# Reading a nanobody interface, swap by swap

Our target is a carrier domain-containing protein from Acidobacteriaceae. The site takes in the face of one helix, part of another and a nearby loop, and the binder is a nanobody of 113 residues.

Target sequence: MGLDTVEIILRTEETFAIDLPDSDCAQVRTVGDLYRLVLEKLSLPYQPATETEAIPTAHNRSRLRTVTPFDFTTPDVWLTLKALIIDQLQVKDSEVHEQATFIHDLGCD

Starting nanobody: EVQLVESGGGVVQPGGSLRLSCVASRITISNSIIAWYRQTPGNQRDWLATITTRGTTIYADSVKGRFTVSRDNAKNTVYLQMNSLRPEDTALYYCRDLFSRYWGQGTLVTVSS

In silico complex, binder last:
């Protein structure tokens, strides 16, 4: 597992305040795999990424609470993960979709 | 303490422009991924734009071509330049540091004649 992959996982754990142990991450091959894993940890419903770039829902008050008032919605999860991946891997916006593999499509080592 | 402060909101006419500022303290803005959001009166929260640590910008389709994110590292500030404003752009606008989960307090934009 390369430095980029480890850093993406660490930044994901930190950003969403969740635990992503190695046993859960062993099944992660695509961006969509990580997205669904984060949604599961946050108890959020899945929505296809193509739909989440539209209008997010505003009224999810049962989610993760921190000292900040911001609650993640499913669109927030996708957009946050996409931003993390673009920042870490320096890939184009158009290259980040649910079927993109970290290793082969995004060059993650 | 880390704090993000939005400013630049106000009342403008349709077709007008505003520039919002997101000023950071106690973090270096160039090491942060900063995103702009707005919350409309209908309780919807919309992502608008993101600027990465290397300056790559990403926009929601609804604002692409009208809004531009930029950063001034010397002032530790991220800007949202909003052009061709429409009544549906009326909202509370806030910025967020995605890496550290810090939020701004928001600045109100009202687009009305």
């Amino acid at each position: 597992m390369g430095l980029d992959t480890v850093e993406i996982i660490l930044r994901t754990e930190e950003t969403f305040a969740i635990d992503l142990p190695d046993s859960d991450c062993a099944q992660v091959r695509t961006v969509g795999d990580l997205y669904r894993l984060v949604l599961e940890k946050l108890s959020l419903p899945y929505q296809p990424a193509t739909e989440t770039e539209a209008i997010p829902t505003a009224h999810n008050r049962s989610r993760l609470r921190t000292v900040t008032p911001f609650d993640f919605t499913t669109p927030d999860v996708w957009l946050t993960l996409k931003a993390l991946i673009i920042d870490q891997l320096q890939v184009k916006d158009s290259e980040v979709h649910e079927q993109a593999t970290f290793i082969h499509d995004l060059g993650c080592d | 303490e880390v704090q993000l402060v939005e400013s630049g909101g106000g009342v403008v006419q349709p077709g007008g422009s505003l520039r919002l500022s997101c000023v950071a303290s106690r973090i270096t803005i160039s090491n942060s991924i900063i995103a702009w959001y707005r919350q409309t009166p209908g309780n919807q929260r919309d992502w608008l734009a993101t600027i990465t640590t290397r300056g790559t910008t990403i926009y929601a389709d609804s604002v692409k071509g009208r809004f531009t994110v930029s950063r001034d590292n010397a002032k530790n500030t991220v800007y949202l330049q909003m052009n061709s404003l429409r009544p549906e752009d009326t909202a509370l606008y806030y910025c967020r540091d995605l890496f550290s989960r810090y939020w701004g307090q928001g600045t109100l934009v009202t687009v009305s004649s």

Numbering runs sequentially along each chain and follows no antibody scheme. Every structure and outcome here is computed from a predicted interface, and none is measured.

At the start, the binder's CDR1 and CDR2 loops meet the target from A83 to Q90, CDR3 reaches target R11, E14, F70, F72 and T80, and framework W47 and W103 rest on target L79 and F70. Every swap is in the binder. Each mutant is built on, and compared with, the best design so far, which we call the template.

## CDR1, CDR2 and the helix around target D87

Does a mutant with T50N, T52V and I58M bind better or worse than the template? Worse; predicted binding drops. In the template, these positions meet target A83, D87 and I86, respectively. The mutant cannot be placed reliably, so we cannot tell which swap does the harm.

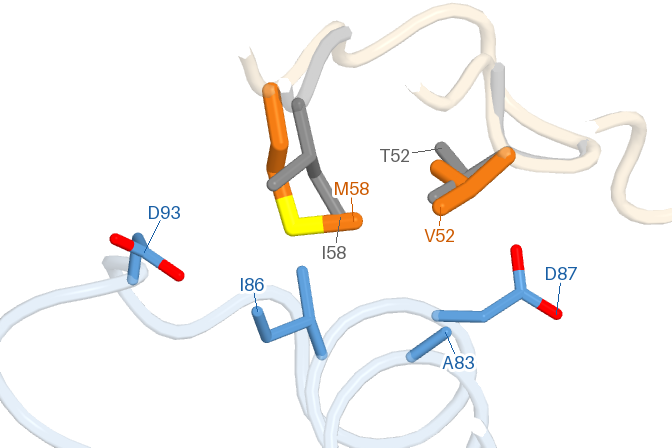
I58M and T52V near target A83, I86, D87 and D93, with old side chains gray, new ones orange and target residues blue. Each close-up shows one of several predicted models, with close polar atoms joined by dashes; the text goes by what most predictions agree on, which may be fewer bonds.

What happens to binding with I33V and T50P? It is predicted to stay put, and we keep the template. The shorter valine retains target D87 but lets go of A83 and L84, while proline grazes target A83 as threonine does. The binder shifts, and its R101 loses a hydrogen bond to the target's E14 backbone. The contacts do not explain why these losses cost so little.

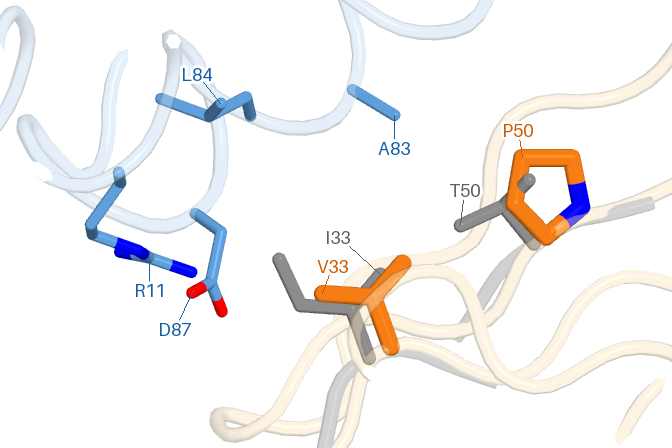
I33V and T50P beside target R11, A83, L84 and D87.

Does R54N strengthen or weaken the complex? It strengthens the modelled complex, and the mutant becomes our template. Arginine hydrogen-bonds to target Q90, whereas asparagine only skims Q90 and D87. But the binder moves: its framework Q39 meets target T57, and its R45 forms a backbone-to-backbone hydrogen bond with target I55. The gain may therefore arise well away from the swap.

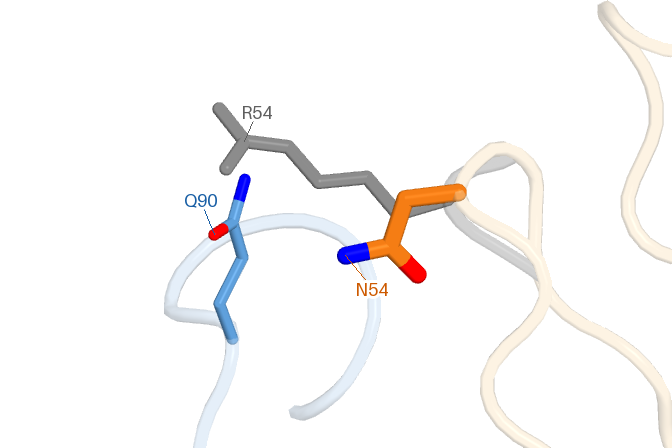
R54N beside target Q90.

## CDR3 and CDR2 across the helices

Would you expect T52S, F99L and Y102Q to loosen the binder's hold? Yes, the predicted hold loosens greatly. The old side chains lie against target D87, R11 and T66, respectively, and no dependable pose emerges for the mutant. Removing aromatic surface from CDR3 may matter, but no swap is isolated.

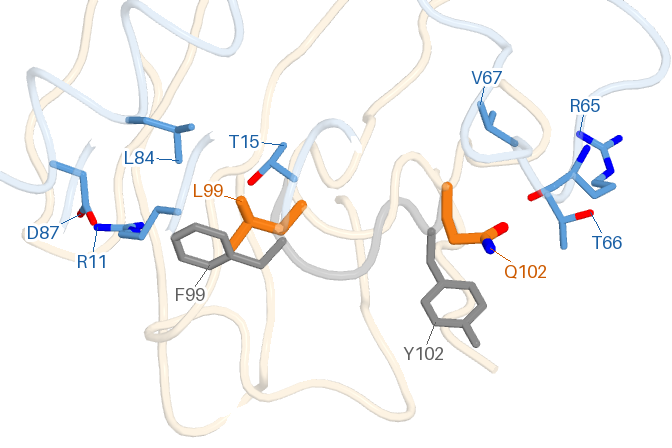
F99L and Y102Q with target R11, T15, R65, T66 and V67.

Is F99W alone better or worse for binding? Worse; computed binding falls. Tryptophan keeps phenylalanine's contact with target R11 and adds E14. In the shifted pose, binder R101 gains target A17 and F70 and binder Y102 gains target P69, but the framework links to target I55 and T57 vanish. The larger ring seems to buy local contacts at the expense of better ones.

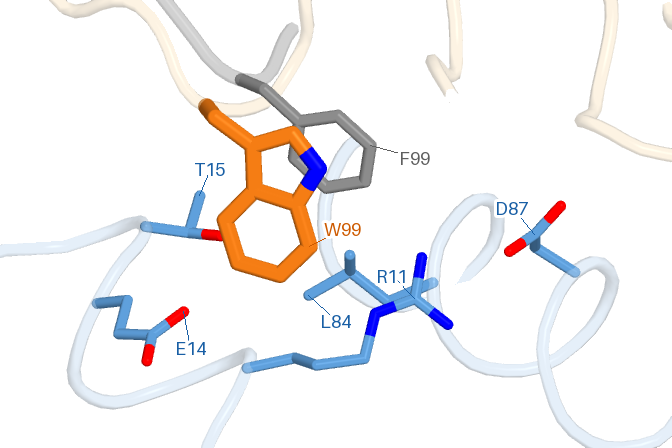
F99W among target R11, E14, T15, L84 and D87.

What do T53R and I58N do to binding? Predicted binding decreases sharply, and the mutant's placement is uncertain. In the template, T53 hydrogen-bonds to target D87 through both backbone and side chain, and I58 covers target I86. A long arginine may not fit that close geometry despite its attractive charge, and asparagine is probably a poor partner for isoleucine.

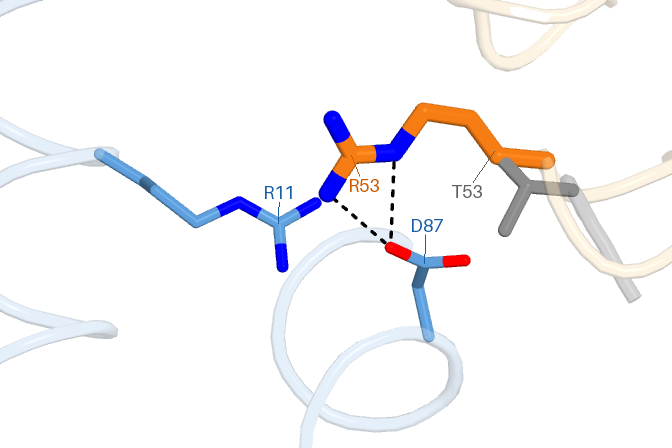
T53R near target R11 and D87.

Do T53P, N54R and S100L strengthen the complex or weaken it? They weaken it severely in the prediction, leaving no trustworthy pose. Beforehand, binder S100 has no steady partner and N54 only brushes the target. Proline at 53 has neither a backbone NH nor a hydroxyl to offer target D87, which makes it a plausible but unproven culprit.

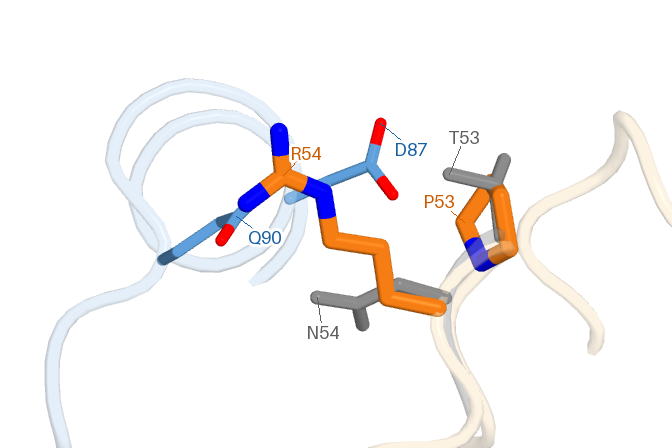
N54R and T53P by target D87 and Q90, with the mutant laid onto the template's pose.

Should I58V, L98M and F99P loosen the hold? Yes, the modelled hold is far looser. The template's residues touch target I86, T80 and R11, respectively, and the new contacts cannot be read with confidence. Proline may distort CDR3 while valine shortens the reach toward target I86.

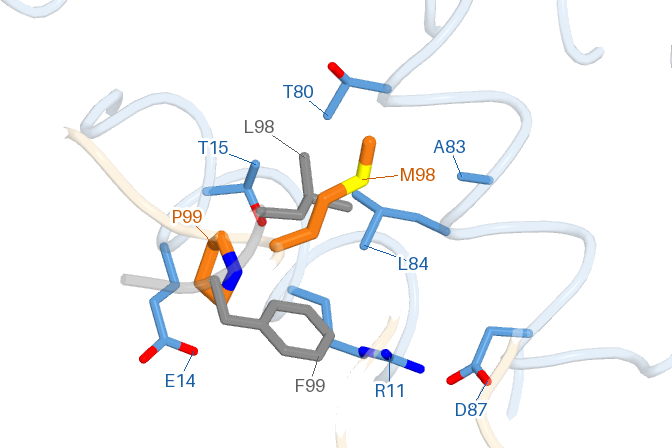
L98M and F99P with target R11, T15, T80, A83 and L84.

With T50W, R96Y and Y102W, is binding better or worse? Worse; it is predicted to drop. Binder position 50 goes from grazing target A83 to covering L79, K82 and A83. Position 96 moves from target F72 to F70, and 102 from target T66 to V67. The framework also gathers around target F70 and leaves I55 and T57. As with F99W, added bulk appears to favor a less useful pose.

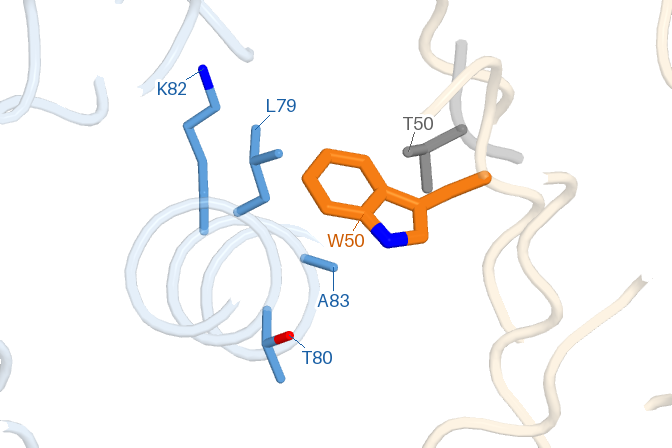
T50W against target L79, T80, K82 and A83.

What happens when we introduce F99I and S100G? Computed binding increases, and both swaps enter the template. Where phenylalanine leans on target R11, isoleucine only brushes R11 and T15, and position 100 still has no steady partner. Elsewhere, binder R96 gains target F70 and a salt bridge to D76, and binder N43 replaces Q39 against target T57. A slimmer, more flexible CDR3 may settle more easily, though the credit belongs to the pair.

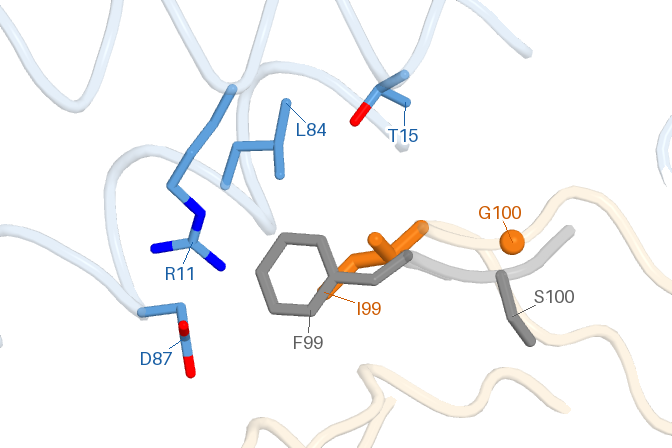
F99I and S100G near target R11, T15, L84 and D87.

## CDR1 and its neighbors

Do I33L and T52S strengthen or weaken the complex? They greatly weaken the predicted complex, and no clear pose remains. In the template, I33 sits against target A83, L84 and D87, and T52 also meets that aspartate. Both swaps remove a branch close to the backbone, which may spoil the fit against the helix.

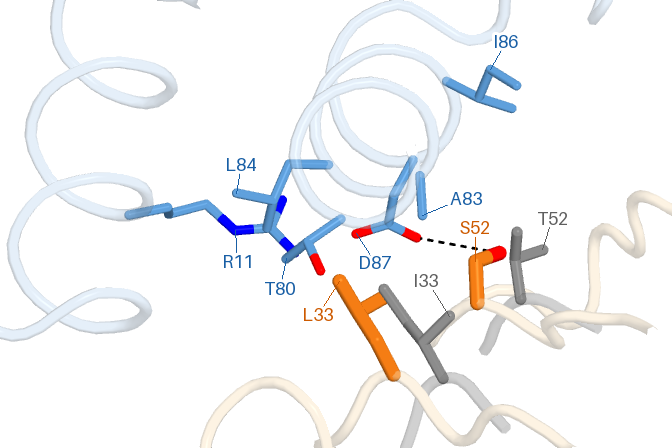
I33L and T52S beside target A83, L84, I86 and D87.

Would I33L, T56A and Y102P loosen the hold? Yes, by a wide margin in the model. Besides altering I33, they trim the binder's threonine at target I86 and remove its ring at target V67. Proline could also bend the end of CDR3, but without a reliable structure the cause stays open.

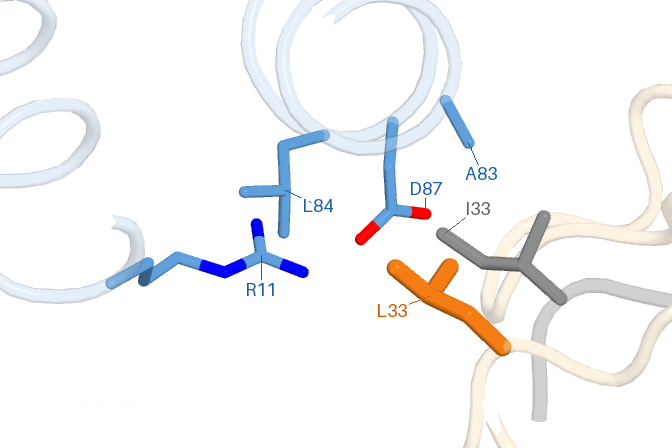
I33L with target R11, A83, L84 and D87.

## The charged flanks of CDR3

Does the R96E mutant bind better or worse? Far worse; predicted binding drops steeply. Arginine lies on target F70 and pairs with D76, whereas glutamate finds no steady partner and may be repelled by that aspartate. The pose shifts, and binder N43, L98 and R101 lose their links to target T57, T80 and T15, respectively.

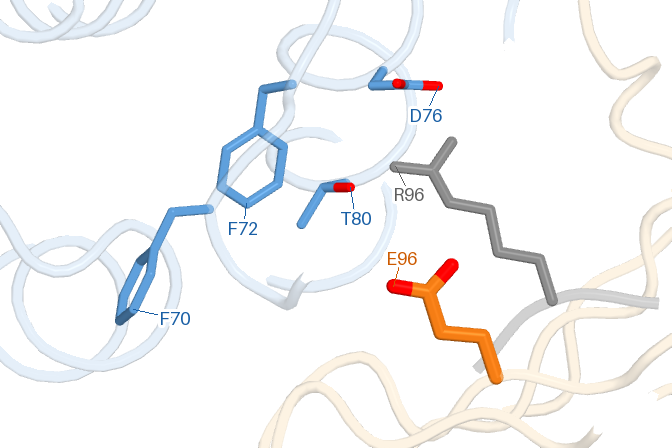
R96E near target F70, F72, D76 and T80.

What becomes of binding with R101I and Y102D? It decreases heavily in the prediction. Binder R101 hydrogen-bonds to the target backbone at E14 and T15 and lies along F70 and F72, while binder Y102 meets target V67. Neither replacement holds a steady contact, and isoleucine's side chain cannot donate such bonds. The shifted binder also loses its salt bridge to target D76 and framework contacts with target E51 and A54.

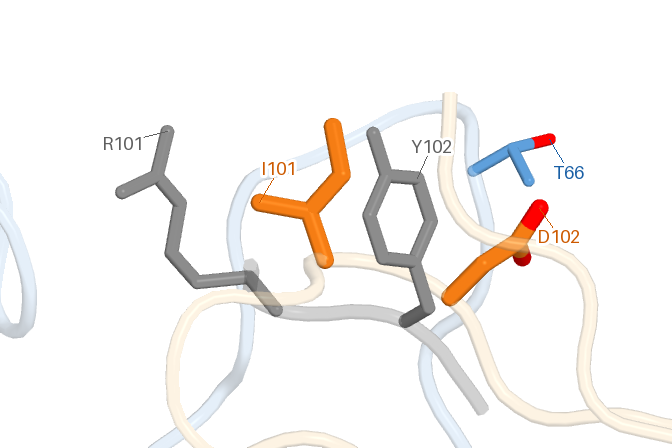
R101I and Y102D near target T66, with the old binder laid onto the new pose.

Do N54R, R96E and R101H together strengthen or weaken the complex? They strengthen the computed complex, and all three pass into the template. Binder R54 rests on target Q90 again, and E96 again gives up target F70 and D76. Binder H101 keeps arginine's hydrogen bond to the target's T15 backbone and its contact with F72, trading target E14 and F70 for V67.

In the framework, N43 and W47 lose contacts with target T57 and E51, but binder W47, A60 and D61 all engage target E53, with W47 bonding backbone to backbone. These gains may offset the missing salt bridge. A swap that is harmful alone can thus be part of an improvement, although we cannot say that E96 itself helps.

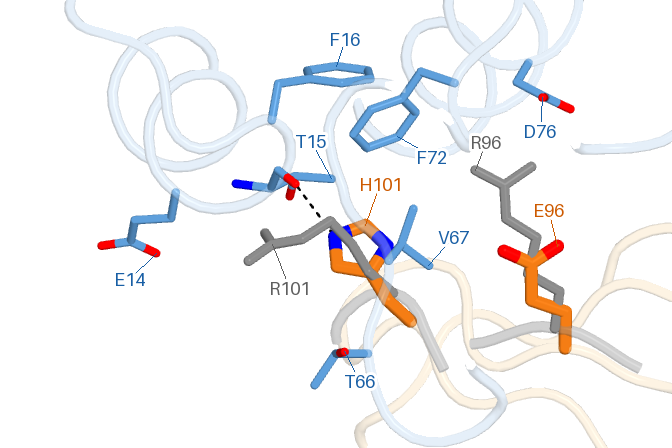
R101H and R96E among target E14, T15, V67, F72 and D76.

## Along the helix from target T80 to D87

Would you expect T50R and L98S to loosen the hold? Yes, the predicted hold loosens drastically, with no settled pose. Both old residues lightly touch target A83, and the leucine also skims target T15 and T80. A long charged side chain and a small polar one may suit this largely nonpolar patch poorly.

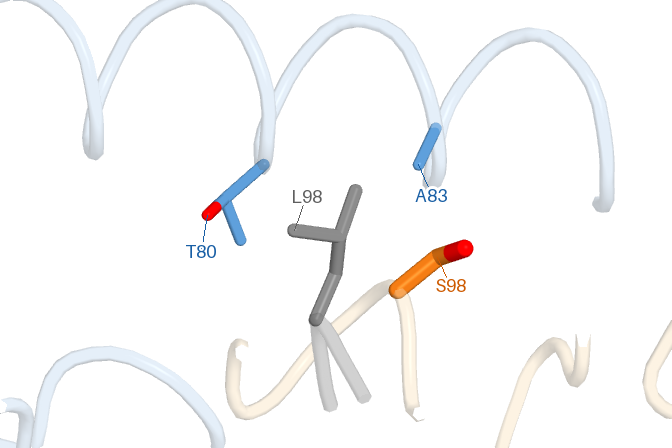
L98S beside target T80 and A83.

Is I33L by itself better or worse? Worse; modelled binding drops. Leucine reaches the same target residues, A83, L84 and D87, yet binder A60 loses target E53 and binder H101 loses target V67. Moving the side chain's branch point may subtly disturb the fit elsewhere.

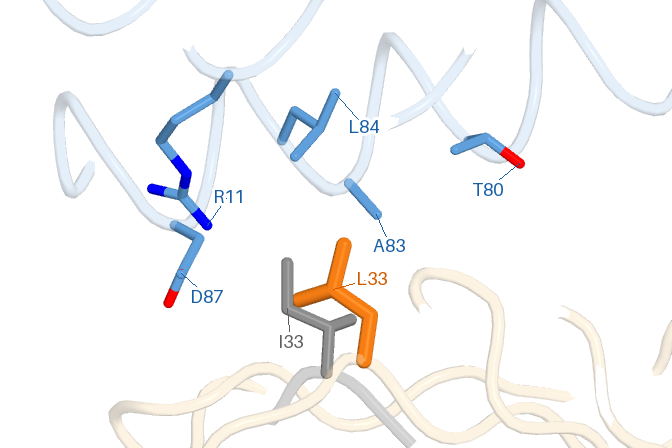
I33L against target A83, L84 and D87, with R11 and T80 also drawn.

How does binding respond to T53E, I58M and H101S? It is predicted to decrease greatly, and the mutant cannot be positioned with confidence. Glutamate would put a negative charge where threonine bonds to target D87. Methionine changes the shape facing target I86 and D93, and serine is probably too small to span target T15, V67 and F72. Any of these could contribute.

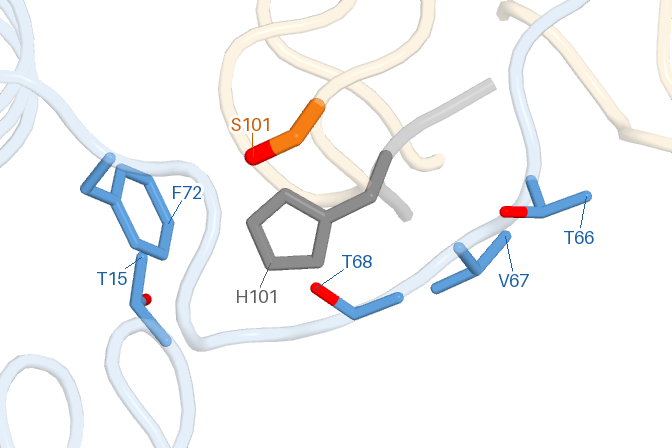
H101S near target T15, T66, V67, T68 and F72.

Does L98F strengthen or weaken the complex? It weakens the predicted complex severely, and no credible pose is found. Leucine makes only light contact with target T15, T80 and A83, but light contact need not mean spare room. A rigid ring may simply not fit.

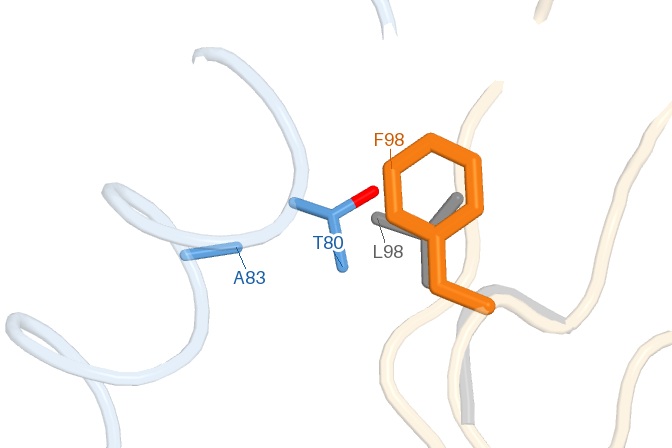
L98F by target T80 and A83, with the mutant laid onto the template's pose.

## The whole interface

The best design overall carries R96E, F99I, S100G and R101H, with position 54 back at its original arginine. It is predicted to bind far better than the starting nanobody, and its interface is modelled with confidence.

Final sequence: EVQLVESGGGVVQPGGSLRLSCVASRITISNSIIAWYRQTPGNQRDWLATITTRGTTIYADSVKGRFTVSRDNAKNTVYLQMNSLRPEDTALYYCEDLIGHYWGQGTLVTVSS

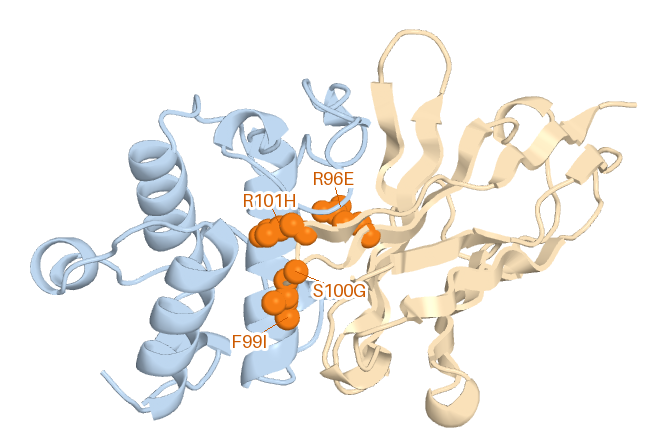
The final complex, with the target pale blue, the binder pale orange and side chains that differ from the start as orange spheres.

So what does this target want? Along its helix, the predictions favor compact, branched binder residues: I33 against target A83, L84 and D87, T52 and the hydrogen-bonding T53 at target D87, and T56 and I58 over target I86. In CDR3 they favor leucine at 98, the slim pair I99 and G100, and a residue at 101 that can hydrogen-bond to the target's T15 backbone while lying on F72. The charge at binder position 96 depends on context, with glutamate succeeding here only alongside R54 and H101.

The predictions also favor a pose in which the framework backbone at N43, R45 and W47 pairs with target T57, I55 and E53. They argue against leucine at binder position 33, larger aromatic side chains at 98 or 99, and combinations that strip the hydrogen bonds from 53 or 101. Above all, they caution against adding local contact at the price of that framework pairing.